An arginine on a helix, next to a strip of hydrophobic side chains, marks the site examined here on the PTS system fructose IIA component of Clostridium celatum. The binder was a 112-residue nanobody, numbered sequentially along its chain. None of the designs was made or assayed, and all structures and binding effects were computed.

The target sequence was: MVGFIITGHGNFASGLYSACKMLIGERENIEVVDYIDSEKVYDLDKKISSAISNLYGKCEKIIIFCDMINGSPFKRCMVRCIREPNKFYVLTGVNVPILIESISIAENGGNCDSIIEYIKNLFPNTLVEGISKLRDEMKEYEII

The starting nanobody was: EVQLVESGGGLVQAGGSLRLSCVASGIDLDDDLNAWYRQPPGNERDWVATIVDDETYYADSVKGRFTVSRDNAKNTLYLQMNSLEPEDTATYYCWDLSADIWGQGTLVTVSS

The two are predicted to dock like this:
Amino acid sequence: MVGFIITGHGNFASGLYSACKMLIGERENIEVVDYIDSEKVYDLDKKISSAISNLYGKCEKIIIFCDMINGSPFKRCMVRCIREPNKFYVLTGVNVPILIESISIAENGGNCDSIIEYIKNLFPNTLVEGISKLRDEMKEYEII
Amino acid sequence: EVQLVESGGGLVQAGGSLRLSCVASGIDLDDDLNAWYRQPPGNERDWVATIVDDETYYADSVKGRFTVSRDNAKNTLYLQMNSLEPEDTATYYCWDLSADIWGQGTLVTVSS
């Protein structure tokens, strides 16, 4: 089974998962790690290790979603990925639809490679300008 | 114009030592994750060592023999290799996480 860890600065991880829980409910294969302002990198690293330990035995492979590239959560997770590249996968750019689809594919027996390939293709479609088509029509009606 | 250039490879007898250097230009190695990898002849590239947040990590096969370090003033990553074995024969590459770039590599040959 594929496990998931969400981690980031402040309440990024807990906030993102709270929206996910509202939409699809709680999951046992998901861990959340917030990196709060009062913590040091050592504290963050301990929380990441604890999250991995909670998934151990239940999940053979883990996808870790980080808030941003090159921040402390990302760098500390990349240490695990570099040491065990067949067990840990690290991505950024996560949002609610990306997280939900990742969980759905995993629950339907998808592996990490298939999840990552799918969500990379999905990601550009998750940013939508709500009135883009209306603006295009307004430009067509603009006269000199 | 972002470049990593490895140097310091060569032929050495088993039990000997070498120090590899990786000079960065166009990027700053400070506050980054840097790693050494090696590619033995006819094999895939293997992780060797990582430095991040002044902490170092090593593959089991090199632990206790190899030391990774960084000189931020020279923008240079180092790999000190001691007690070399024939199994350490490989092309050694440095890697930078933020830029996701590799050097061209430096060949290390360890003779018995």

The target helix presented basic K75, R76 and R83 alongside hydrophobic F74, M78, V79 and I82, with I69 and N70 nearby. Substitutions below belong to the binder, and each trial was compared with the parent, the best design up to that point.

The first trial, L97M/S98G, altered CDR3, where L97 lay against the target's F74 and M78 and S98 hydrogen-bonded to its N70. The pair was predicted to be harmless, and the parent was retained. Methionine kept both hydrophobic contacts, while glycine only grazed N70 and binder W95 left I82. The hydrogen bond therefore appeared dispensable.

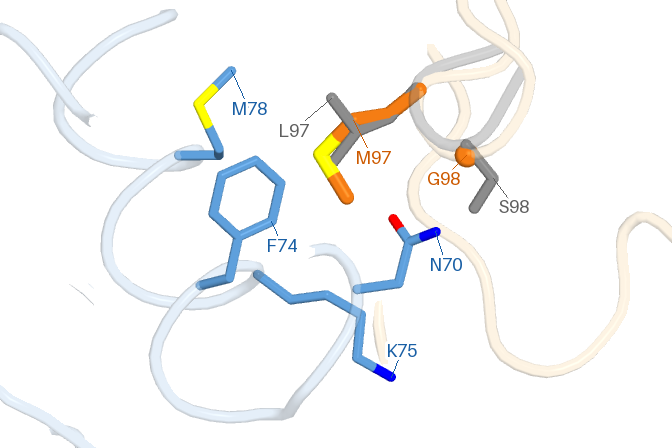
L97M/S98G near target N70, F74, K75 and M78, with old side chains gray, new ones orange and target residues blue. These views use one predicted model apiece and draw its polar contacts as dashes; a bond that most other predictions lack is treated as absent in the text.

L33N/Y57W replaced a CDR1 leucine resting on target I82 and a CDR2 tyrosine that hydrogen-bonded to R76 and contacted V79 and R83. The calculation strongly disfavored it. No reliable binding mode emerged, so either polarity at 33 or bulk at 57 could have been responsible.

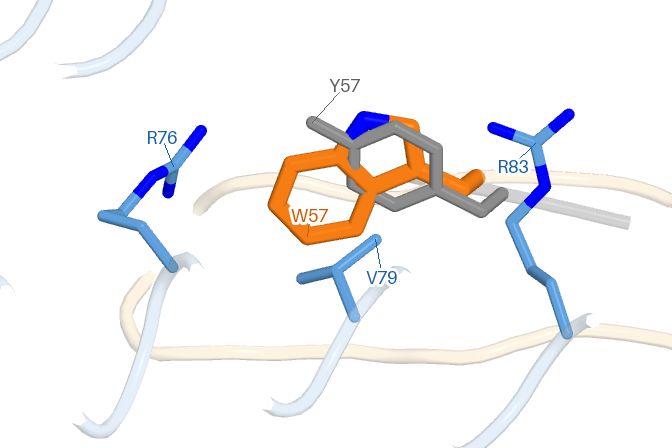
Y57W with target R76, V79 and R83.

In D30A/V52A, D30 had no persistent target contact, whereas V52 in CDR2 leaned on the target's K75. The modelled interface deteriorated. A52 only brushed R76 and V79, suggesting that alanine was too short to cover the lysine's aliphatic stem.

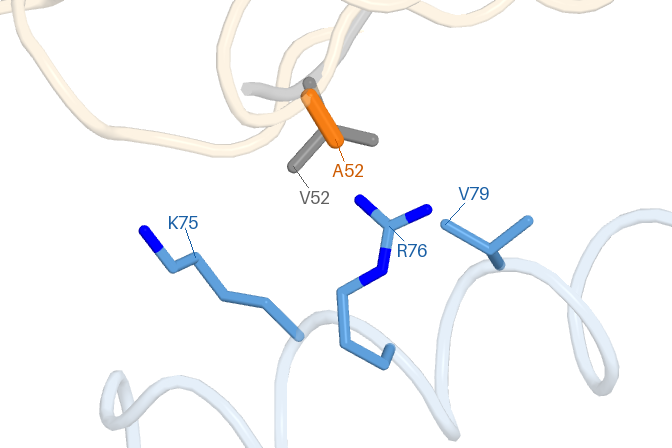
V52A with target K75, R76 and V79.

Y57M/W95M exchanged the same tyrosine and a CDR3 tryptophan that touched target I82. This was expected to reduce affinity. M57 retained V79 and R83 but lacked the hydrogen bond to R76, and M95 made no lasting contact. The binder shifted, bringing T50 onto I82 while L33 left it and framework W47 left R83, losses that probably outweighed the gain.

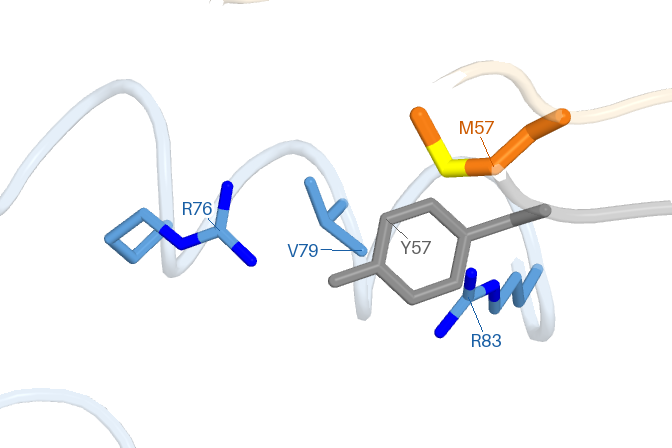
Y57M with target R76, V79 and R83.

D28T/Y57D combined a substitution outside the interface with another replacement of the tyrosine spanning target R76, V79 and R83. It was predicted to be helpful and became the parent. D57 formed a salt bridge with R83, which also gained a hydrogen bond to the binder's Y58 backbone and a salt bridge to framework D60. Since T28 stayed clear of the target, this network was the likelier cause, although it was not isolated.

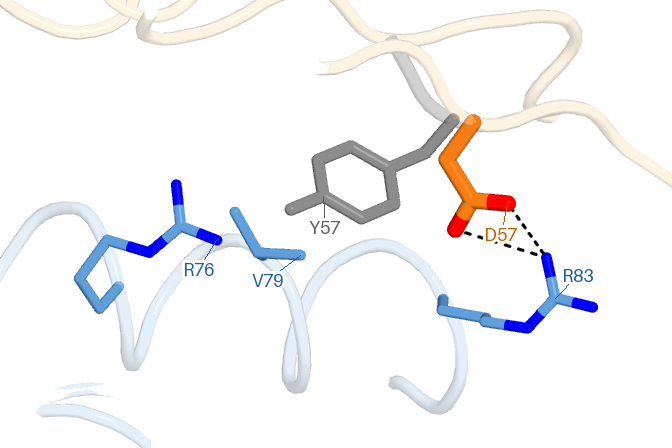
Y57D with target R76, V79 and R83.

D57P/Y58H changed two CDR2 residues that held target R83, by a salt bridge and a backbone hydrogen bond respectively. The predicted effect was severely harmful. The complex could not be modelled with confidence; proline removed the charge and may also have distorted the adjoining backbone.

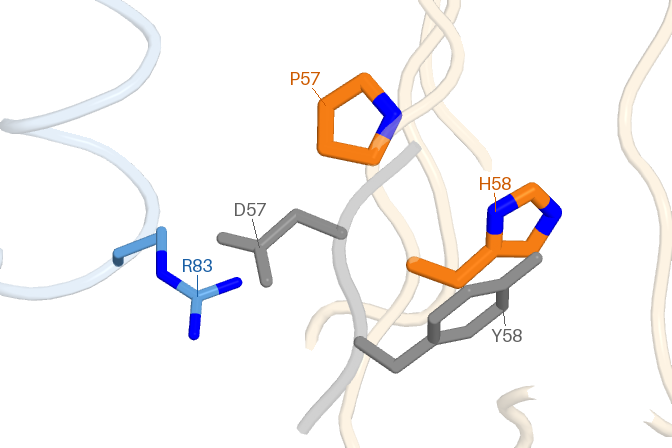
D57P/Y58H with target R83.

D31Q/S98P involved a CDR1 backbone hydrogen bond to target K75 and the serine's bond to N70. Expected affinity was essentially unchanged, and the parent stood. Q31 preserved the backbone bond, which needs no particular side chain. P98 settled against I69 and N70, and binder D32 gained a hydrogen bond to N70, perhaps in compensation.

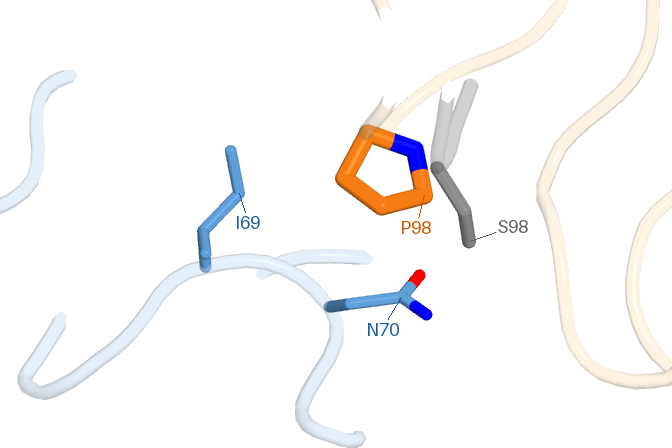
S98P with target I69 and N70.

With D53N/S98Y, the residues replaced were a CDR2 aspartate that by now only grazed target K75 and the serine bonded to N70. The calculation disfavored the pair. N53 had no stable contact, and Y98 lay against N70 without hydrogen bonding. Because glycine and proline had been tolerated at 98, tyrosine's bulk or the lost charge near the basic helix was a more plausible cause than the missing bond.

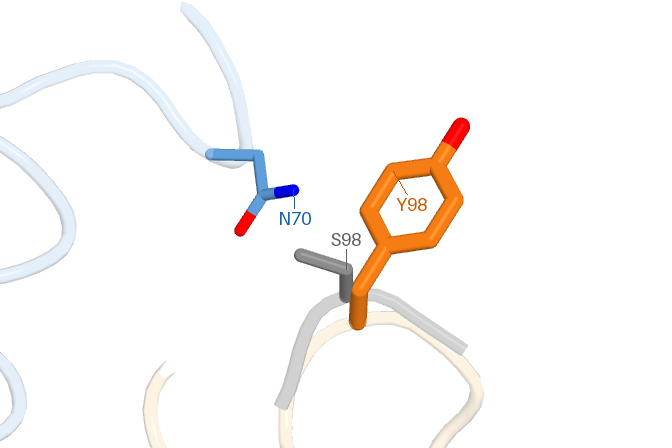
S98Y with target N70.

T50F/D57V targeted a CDR2 threonine just reaching target I82 and the aspartate paired with R83. The modelled interface deteriorated sharply. Both new side chains contacted I82, and V57 also met R83, but the binder moved. New contacts from its D32, E55 and L97 apparently failed to offset the loss of L33 from I82 and of W47, the Y58 backbone and the position 57 charge from R83.

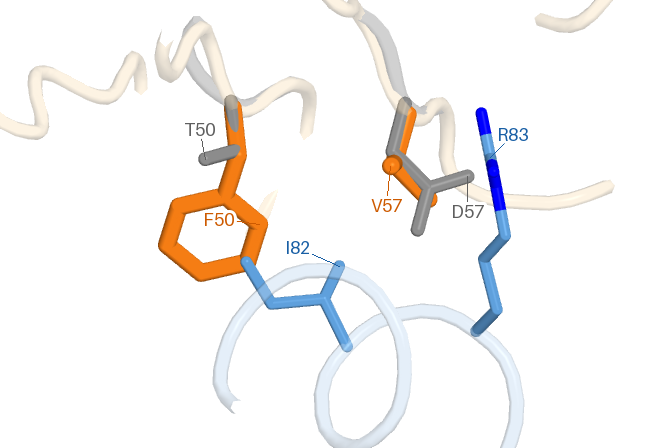
T50F/D57V with target I82 and R83, the old binder overlaid on the new pose.

D31L/E55K replaced the residue whose backbone bound target K75 and a CDR2 glutamate that bridged to R76 while lying near the target's acidic D45. A large reduction in affinity was expected. No dependable pose was found, plausibly because lysine faced a like charge in R76, though leucine may have contributed.

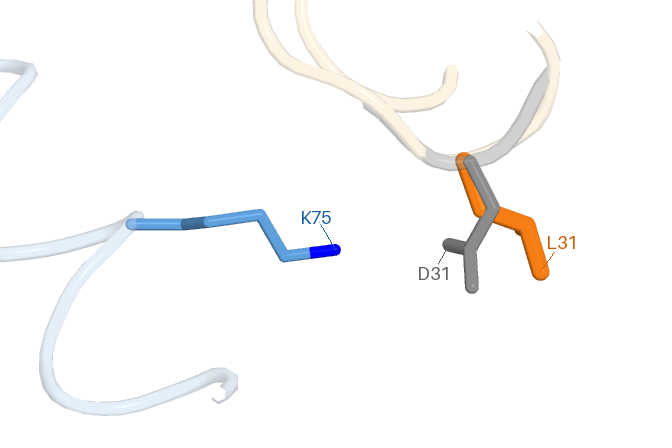
D31L with target K75, the variant overlaid on the parent's pose.

In D53W/L97Y, aromatic rings replaced the aspartate skimming target K75 and the leucine on F74 and M78. This was predicted to be very harmful. The binder had no well-defined placement, leaving crowding at either position as only a possible explanation.

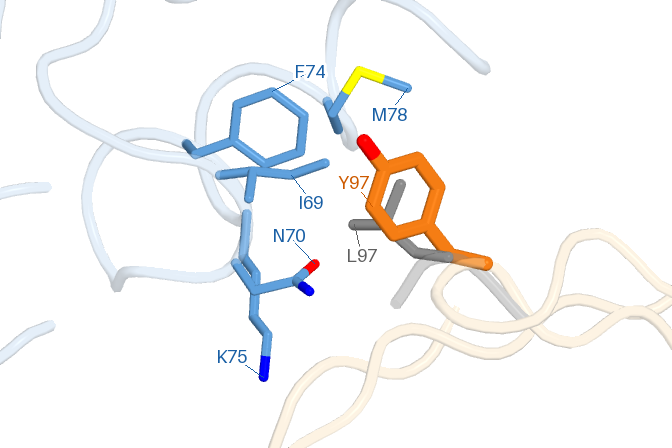
L97Y with target I69, N70, F74, K75 and M78.

T50M/E55D altered the threonine at the edge of target I82 and the glutamate between R76 and D45. The modelled interface improved, and this design became the parent. M50 reached both V79 and I82, while D55 kept the R76 salt bridge and remained near D45. Flexible methionine probably filled space that threonine had left open, but the shorter acid may also have helped. In this parent, binder D53 bridged to K75 and R76, and L33 touched M78 as well as I82.

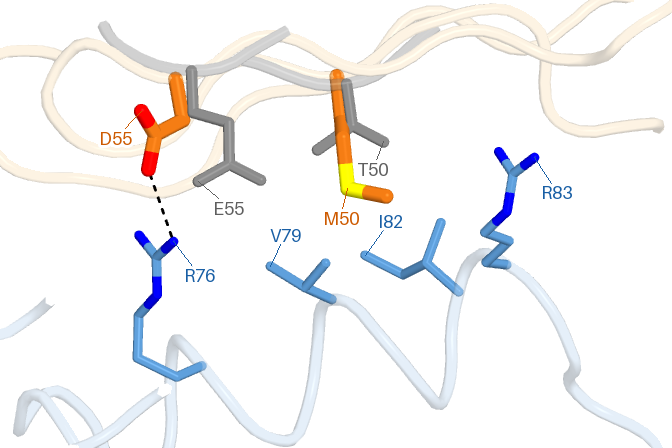
T50M/E55D with target R76, V79, I82 and R83.

D31W/L33I changed the CDR1 residues holding target K75 through the backbone and M78 and I82 through the side chain. It was heavily disfavored by the calculation. W31 lost contact, I33 lay on K75 and M78 instead of reaching I82, and binder D53 parted from R76. Isoleucine's branching near the backbone may have suited this surface poorly.

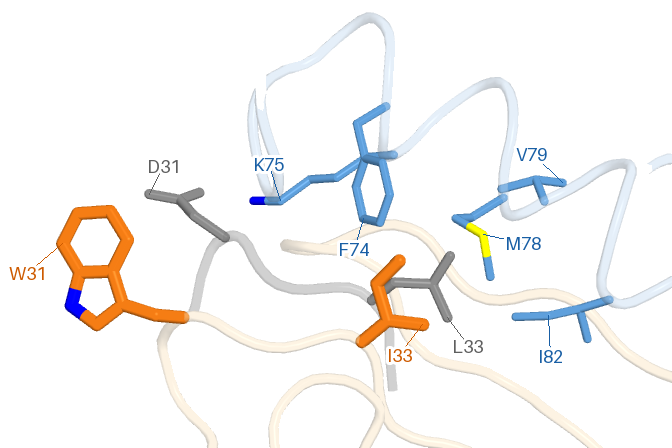
D31W/L33I with target F74, K75, M78, V79 and I82.

D57Y/L97Y restored tyrosine in place of the aspartate on target R83 and replaced the leucine on F74 and M78. Affinity was expected to fall steeply. Y57 regained its original contacts, and Y97 hydrogen-bonded to the I69 backbone and touched I69, F74 and K75, but not M78. Although M50 reached R83, that arginine lost both salt bridges and its bond to Y58, and S98 released N70. The dismantled network probably mattered more than the added aromatic contacts.

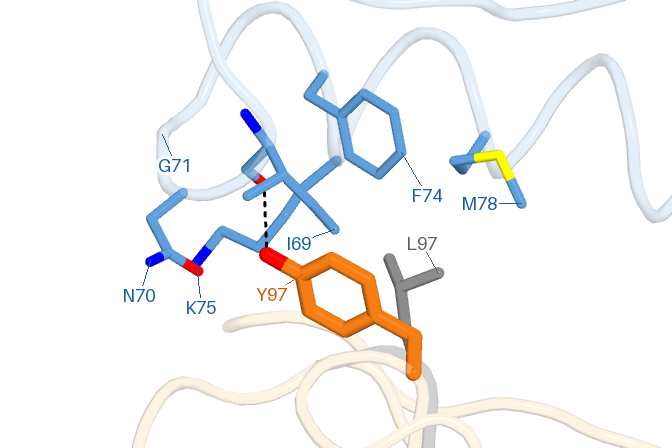
L97Y with target I69, N70, G71, F74, K75 and M78.

L33F/V52I enlarged the leucine on target M78 and I82 and the valine on K75. The calculation disfavored this by a wide margin. F33 spread over K75, M78, V79 and I82, and I52 touched K75 and R76, but binder D53 lost both salt bridges. The extra bulk may have disturbed those ion pairs.

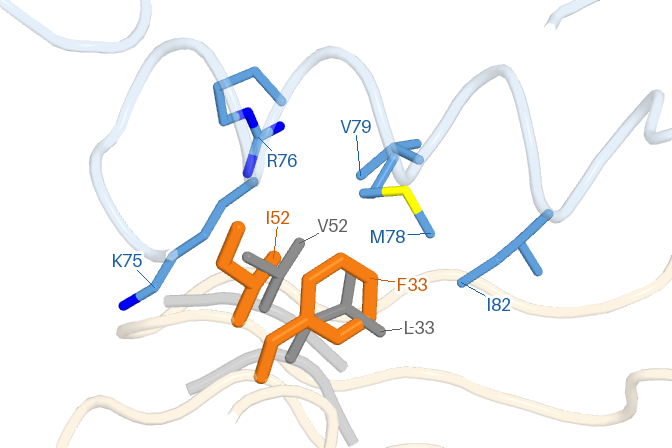
L33F/V52I with target K75, R76, M78, V79 and I82.

L33A/D55N shortened the same leucine and neutralized the aspartate paired with target R76. It was predicted to be highly harmful. No credible complex was obtained, consistent with removing a hydrophobic contact and a salt bridge together.

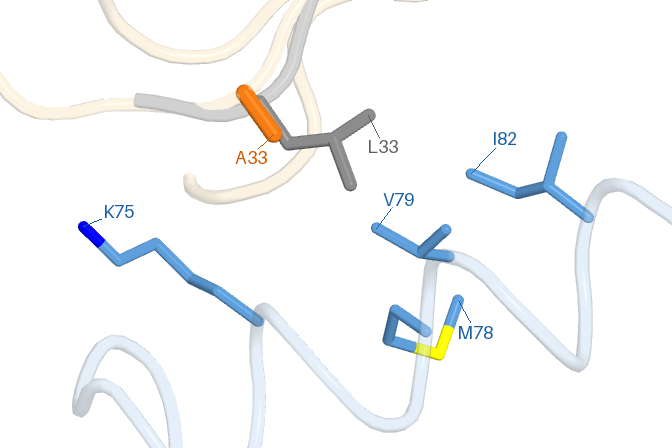
L33A with target K75, M78, V79 and I82, the variant overlaid on the parent's pose.

L33V/M50I placed β-branched residues where leucine had covered target M78 and I82 and methionine had covered V79 and I82. The modelled interface deteriorated greatly. I50 kept methionine's partners and V52 gained V79, but V33 touched only K75. Binder D53 lost R76, while Y58 and D60 lost R83, suggesting that the fit of the hydrophobic center supported the surrounding polar contacts.

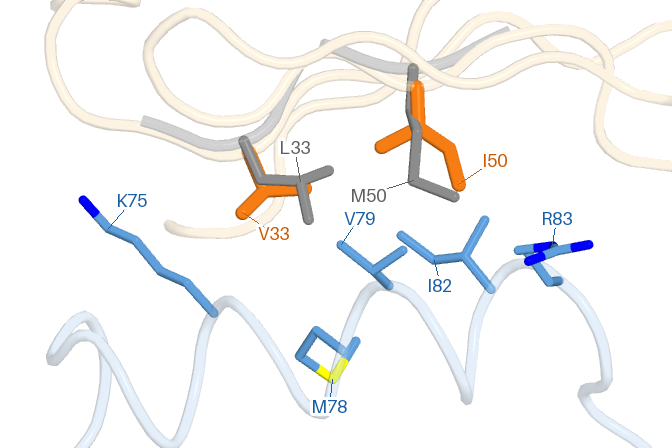
L33V/M50I with target K75, M78, V79, I82 and R83.

The best design overall carried D28T/T50M/E55D/Y57D. It was predicted to be far better than the start, with moderate confidence in its interface.

Its sequence was: EVQLVESGGGLVQAGGSLRLSCVASGITLDDDLNAWYRQPPGNERDWVAMIVDDDTDYADSVKGRFTVSRDNAKNTLYLQMNSLEPEDTATYYCWDLSADIWGQGTLVTVSS

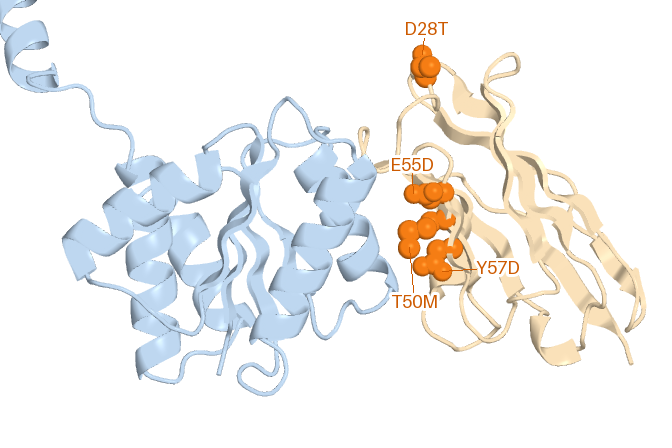
The final complex, with the target pale blue, the binder pale orange and side chains differing from the start as orange spheres.

For this target, the predictions favored a closely fitted hydrophobic center bordered by acids, although paired substitutions left individual contributions uncertain. Binder L33, W47 and M50 covered target M78, V79 and I82, V52 rested on K75, and leucine or methionine at 97 suited F74 and M78. Binder D53 and D55 met K75 and R76, while D57, D60 and the Y58 backbone held R83. Position 98 tolerated glycine or proline, and position 31 glutamine. The calculations argued against replacing L33, resizing V52, removing the acids at 53, 55 or 57, or introducing aromatic residues at 31, 50, 97 or 98, even where these added contacts.